A binder for this site on the 3-hydroxyacyl-CoA dehydrogenase of Sulfobacillus had to suit two kinds of surface at once. A helix presented acidic and basic side chains, which are costly to bury without partners, while the neighboring proline-rich loop offered small nonpolar patches and exposed backbone. All structures and effects on binding described here were computed, not measured in a laboratory.

Target sequence: MAQEWEGELLTRFQLATFLEAVRLYDEGIANAEDIDIAMRAGAGLPMGPFAWADETGLDVILEQLQQLTRAGNPNFAPPESLTDKVARGQLGNKSKRGYLRH

Starting nanobody: EVQLVESGGGLVQPGGSLRLSCAASRFTPDPSKIYWVRQAPGKGLEWVSEINLRVNTIKYPDSVKGRFTISRDNAKNTLYLQMNSLRPEDTAVYYCAAVVRTSSGGRTTYEAYRGQGTLVTVSS

Residues are numbered sequentially along each chain, not by an antibody scheme. Each trial was compared with the parent, the best design up to that point.

The first trial made the swap S104V in the binder's CDR3, where serine had no steady contact with the target. The predicted effect on binding was positive, and the variant became the parent. Val104 rested against the target's Thr69, so a small added nonpolar contact probably helped. Elsewhere, binder Thr109 gained a hydrogen bond to the backbone of target Pro78, while binder Val99 left target Thr83.

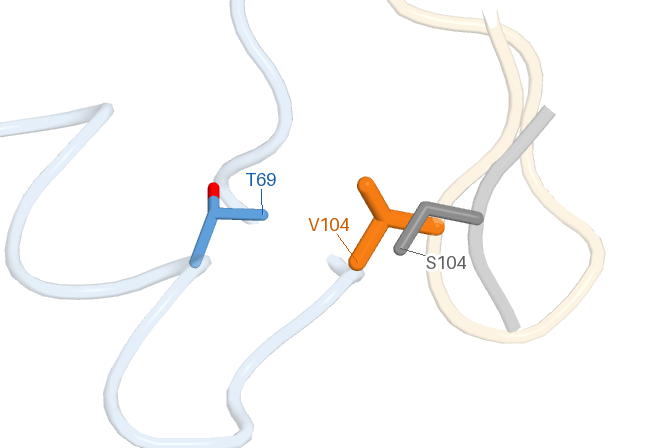
S104V beside target Thr69, with the old side chain in gray, the new one in orange and target residues in blue. Here and below, any dashes link polar atoms that lie close in one sampled model; some don't hold up in repeat predictions, and the text doesn't count them.

Next, R54Y replaced a CDR2 arginine that formed a salt bridge with the target's Glu80. It was predicted to leave a poorer binder than the parent. Tyrosine only grazed Glu80, and a neutral ring presumably could not make up for the lost charge pair.

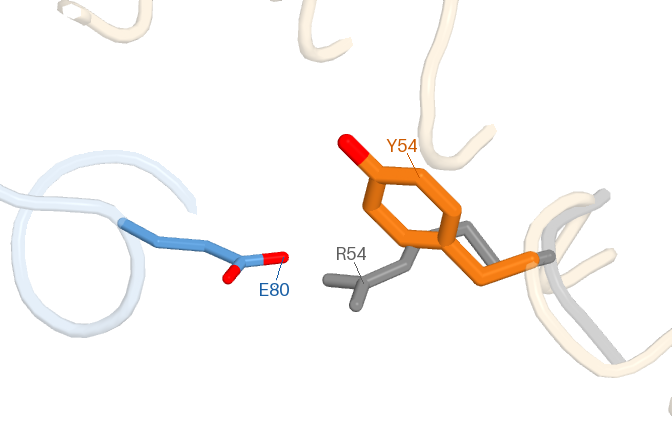
R54Y beside target Glu80.

R107A shortened a CDR3 arginine that lay against the target's Pro74 and Asn75, hydrogen-bonded to the latter and sat near the like charge of target Arg23. In the modelled complex, the variant bound about as favorably as the parent, which was retained. Alanine kept only the Pro74 contact. Relief from repulsion, or new hydrogen bonds from binder Ser32 and Tyr35 to target Glu80 and Arg88, may have offset the losses.

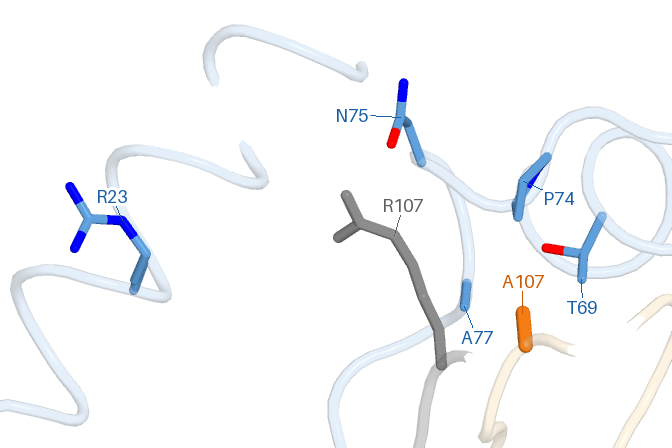
R107A with target Arg23, Pro74 and Asn75.

Y110K changed a CDR3 tyrosine that nestled against the target's Pro79, Glu80 and Thr83 and made a backbone hydrogen bond to Thr83. Following this swap, the nanobody was expected to bind far more weakly. It could not be placed reliably on the target, so no new contacts could be read. A flexible, charged chain was probably a poor substitute for the broad ring.

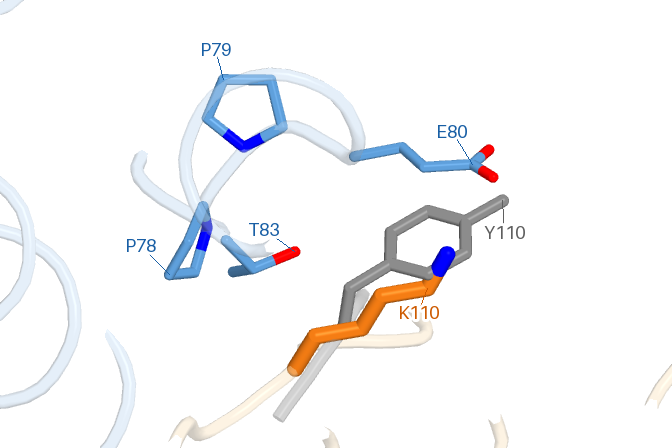
Y110K with target Pro78, Pro79, Glu80 and Thr83.

In CDR1, Y35Q replaced a tyrosine that leaned on the target's Asp84 and Arg88 and hydrogen-bonded to Asp84. This form was predicted to perform far worse than the parent. No dependable binding geometry emerged. Glutamine can also form hydrogen bonds, which suggested that the missing feature was the aromatic surface.

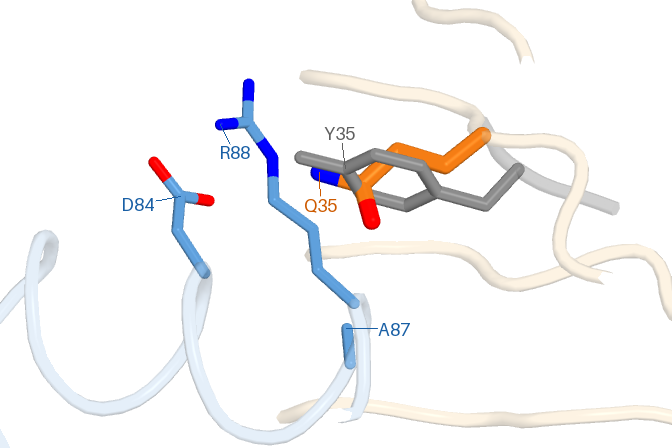
Y35Q with target Asp84, Ala87 and Arg88.

Y110N put a small amide in place of the binder's ring against target Pro79, Glu80 and Thr83. The computed effect on binding was strongly negative. Again the arrangement of the complex was uncertain. Because asparagine is neutral, lysine's charge was unlikely to have been the whole problem at this position.

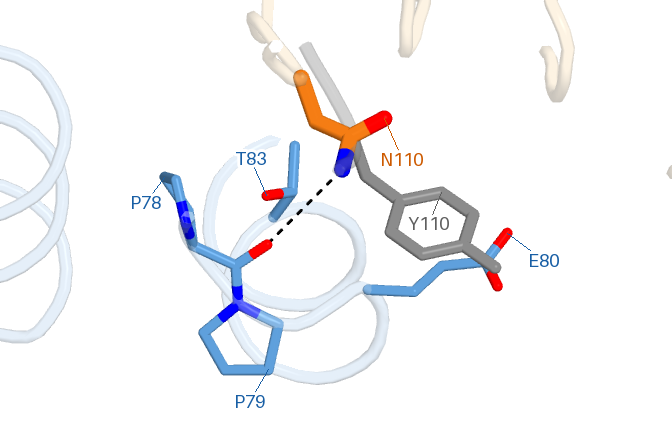
Y110N with target Pro78, Pro79, Glu80 and Thr83.

R107D reversed the charge of the binder arginine that touched target Pro74 and Asn75 near Arg23. Against the parent, it was predicted to make a poorer binder. Asp107 hardly reached Pro74, and binder Tyr35 and Thr109 lost hydrogen bonds. An acid near target Arg23 might have seemed attractive, but no salt bridge appeared. The cost of partly shielding an unpaired carboxylate from water was one possible explanation.

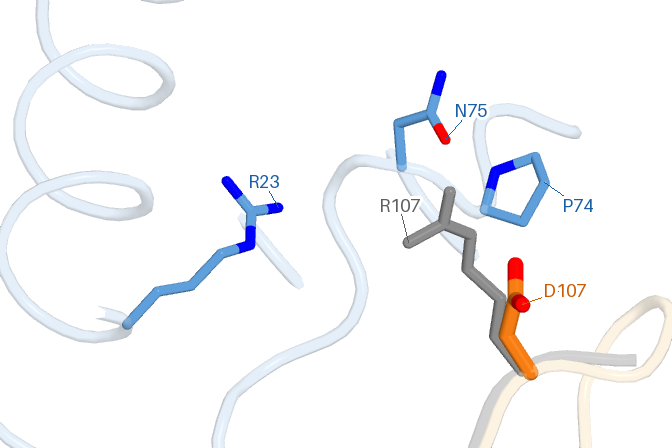
R107D with target Arg23, Pro74 and Asn75.

T109G removed the side chain of a CDR3 threonine that touched the target's Ala77 and hydrogen-bonded to the backbone of Pro78. In the modelled complex, the variant bound more favorably than the parent, and it was carried forward. Gly109 only brushed those residues, but binder Val104 now also reached target Pro74. Glycine's backbone freedom may have let the loop settle more comfortably.

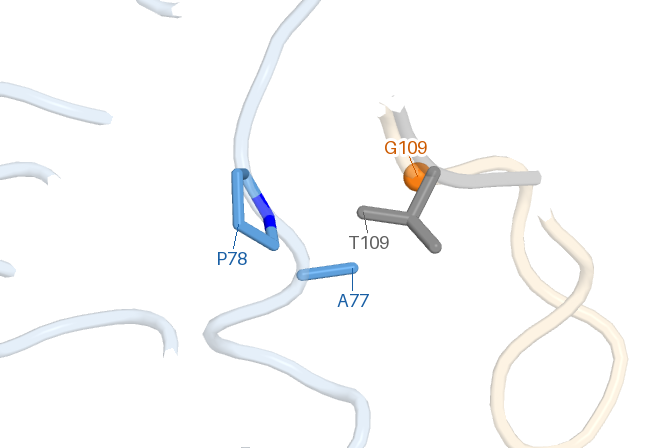
T109G beside target Ala77 and Pro78.

T102I altered a CDR3 threonine with no lasting target contact. Following the swap, the nanobody was expected to bind about as strongly as before, so the parent stayed. Isoleucine found no partner either, and its extra nonpolar surface apparently went unused.

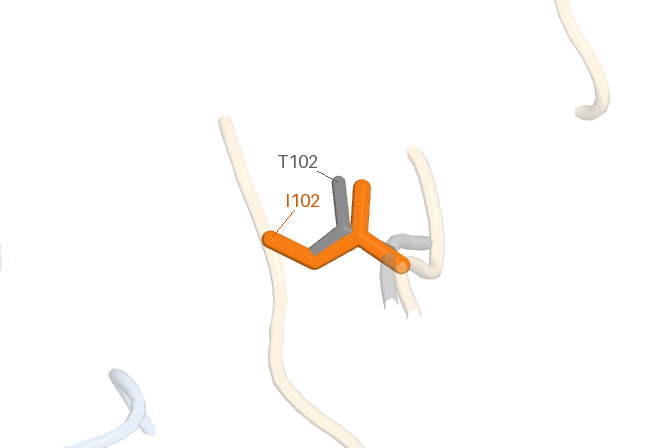
T102I, with no target residue near enough to be drawn.

Y110I tried a branched hydrocarbon in place of the binder tyrosine, which in this parent lay against target Pro79, Glu80 and Thr83 and made backbone hydrogen bonds to Pro78 and Thr83. This form performed far worse than the parent in the prediction. Its position on the target was unresolved. Taken with lysine and asparagine, the result suggested that the site needed tyrosine's size and flat shape, beyond mere hydrophobicity.

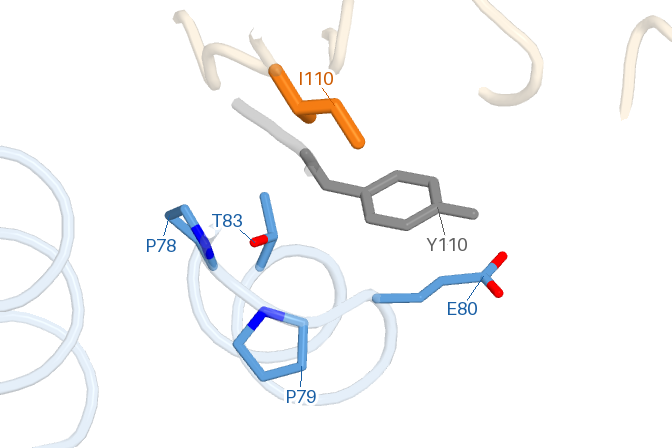
Y110I overlaid on the parent's pose, with target Pro78, Pro79, Glu80 and Thr83.

K33N replaced a CDR1 lysine that rested on the target's Asp84 and formed a salt bridge with it. The predicted effect on binding was negative. Asn33 still hydrogen-bonded to Asp84, while binder Tyr35 lost its packing there and gained a hydrogen bond to target Arg88. A neutral partner seemed to serve this acid less well than a positive one.

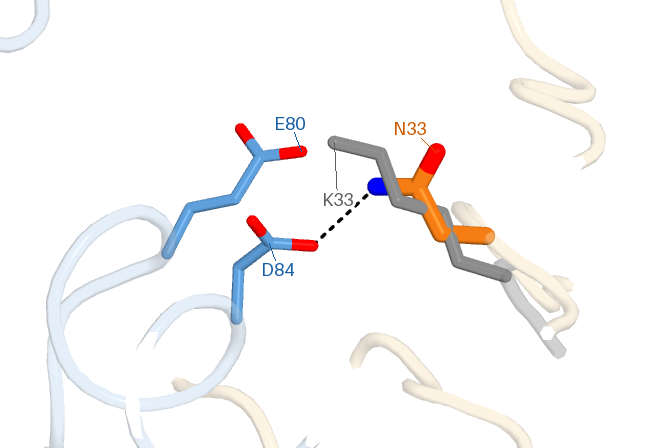
K33N with target Glu80 and Asp84.

Y35R/V104E introduced two charges together. Binder Tyr35 had contacted target Asp84 and Arg88, and binder Val104 had touched target Thr69, Pro74 and Ala77. The pair was predicted to leave a far poorer binder than the parent, with no trustworthy placement. Arginine may have been repelled by Arg88, or glutamate may have suited the largely nonpolar patch badly, but the effects could not be separated.

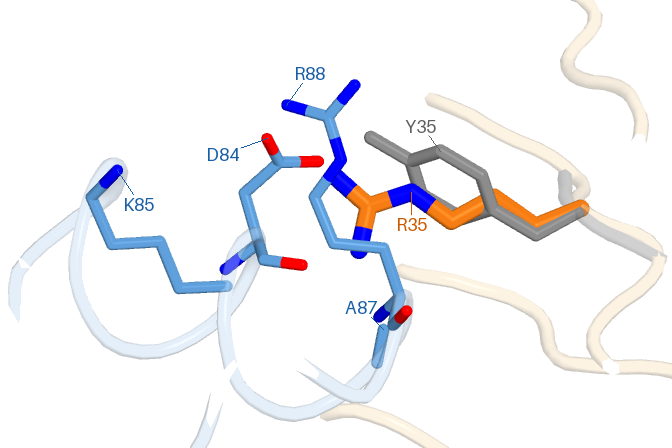
Y35R overlaid on the parent's pose, with target Asp84, Lys85, Ala87 and Arg88.

Y35F/T108V removed the hydroxyl from binder Tyr35, a hydrogen-bond partner of target Asp84, and changed a CDR3 threonine that skimmed target Ala77 and Pro78. As modelled, the variant bound about as favorably as the parent and was not kept. Phe35 lay against target Ala87 and Arg88, Val108 stayed peripheral, and binder Lys33 gained a salt bridge to target Glu80. The ring seemed to matter more than its hydroxyl, although compensation between the swaps remained possible.

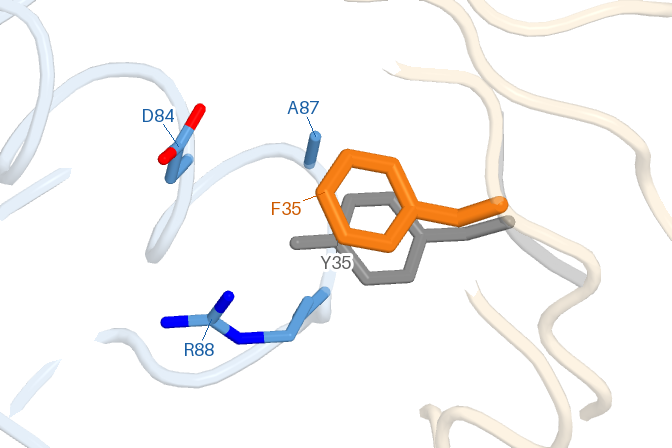
Y35F with target Asp84, Ala87 and Arg88.

R107N exchanged the binder arginine that contacted target Pro74 and Asn75 for a neutral amide. Afterward, the nanobody was expected to bind about as strongly as before, and the parent stood. Asn107 hydrogen-bonded to the backbone of Pro74. As with alanine, the result implied that a positive charge was optional here.

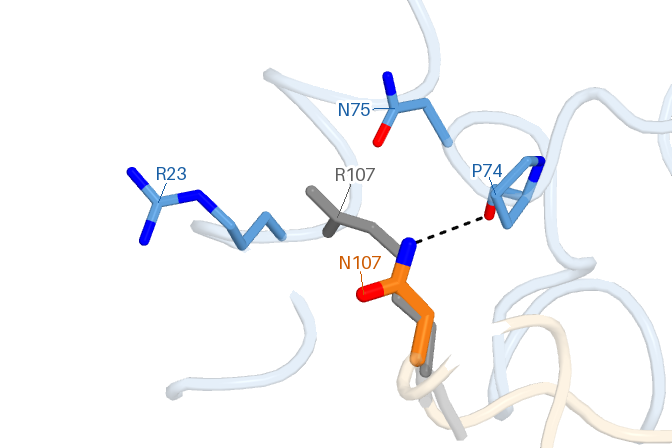
R107N with target Arg23, Pro74 and Asn75.

I34M changed a CDR1 isoleucine that made no persistent contact with the target. This form was predicted to perform on a par with the parent and was set aside. Methionine made no steady contact either, but binder Lys33 gained a salt bridge to target Glu80 while binder Tyr35 lost its hold on target Asp84. These shifts may have cancelled out.

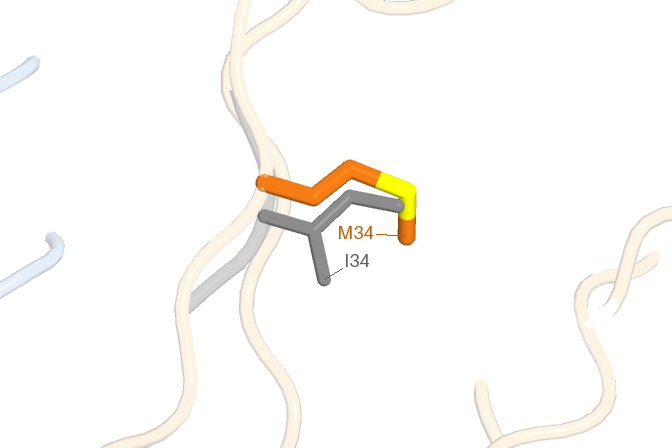
I34M, with no target residue near enough to be drawn.

I34M/E111D combined that swap with the shortening of a CDR3 glutamate that scarcely met the target's Gln66 and Thr83. The computed effect on binding was positive, and both swaps entered the parent. Asp111 hydrogen-bonded to Gln66, and CDR1 shifted as it had with I34M alone. Since that single swap had been neutral, the gain probably came from the shorter acid's better placement, though E111D was never tested without Met34.

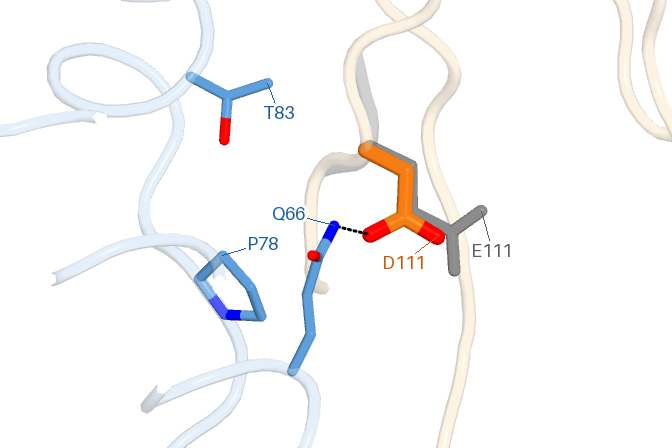
E111D with target Gln66, Pro78 and Thr83.

T102I was then tried in this parent, where binder Thr102 still lacked a steady target contact. It was predicted to leave binding essentially unchanged and was not adopted. Ile102 again found no partner. Binder Tyr35 and Val104 regained contacts with target Asp84 and Ala77, respectively, while binder Lys33 lost its bridge to target Glu80, apparently an even trade.

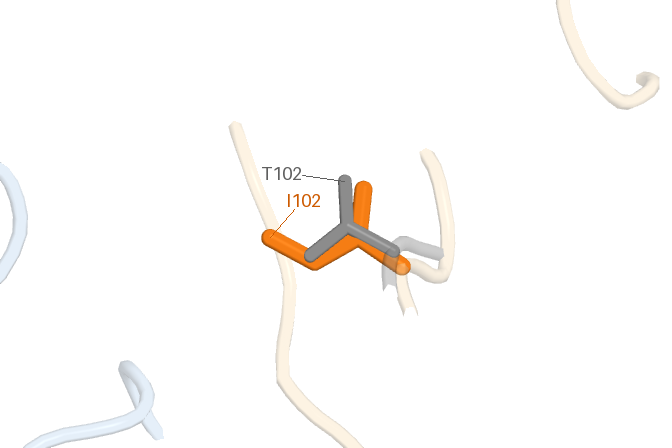
T102I in the Met34/Asp111 background, with no target residue near enough to be drawn.

The best design overall carried I34M/S104V/T109G/E111D. It was predicted to bind far better than the starting nanobody, with a confidently modelled interface.

Final sequence: EVQLVESGGGLVQPGGSLRLSCAASRFTPDPSKMYWVRQAPGKGLEWVSEINLRVNTIKYPDSVKGRFTISRDNAKNTLYLQMNSLRPEDTAVYYCAAVVRTSVGGRTGYDAYRGQGTLVTVSS

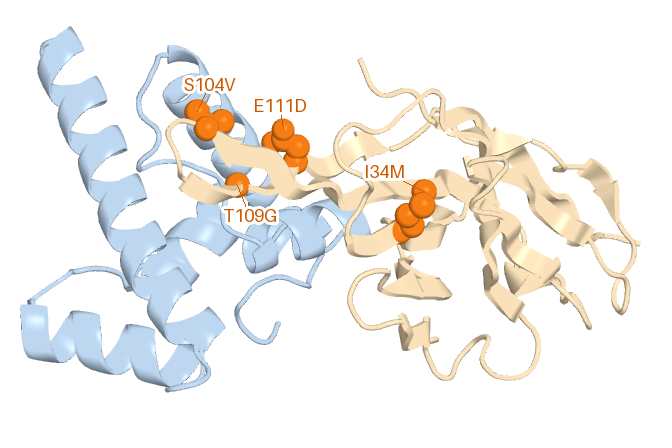
The whole final complex, with the target in pale blue, the binder in pale orange and side chains that differ from the start as orange spheres.

Taken together, the predictions favored aromatic rings at two binder positions: Tyr110 against target Pro79, Glu80 and Thr83, and tyrosine or perhaps phenylalanine at 35 against target Ala87 and Arg88. They also favored positive charges facing the target's Glu80 and Asp84, supplied by binder Lys33 and Arg54, although the Arg54 bridge was not among the final contacts. The binder's framework met target Arg88 through Val37, Trp47 and a Glu50 salt bridge, none of which was varied.

In CDR3, the predictions favored a small nonpolar valine at 104 against target Thr69, glycine at 109, and aspartate at 111 toward target Gln66, with binder Met34 present. Position 102 accepted threonine or isoleucine, and 107 accepted arginine, alanine or asparagine. The changes to avoid were replacing either ring with a nonaromatic side chain, neutralizing binder positions 33 or 54, and placing aspartate at 107.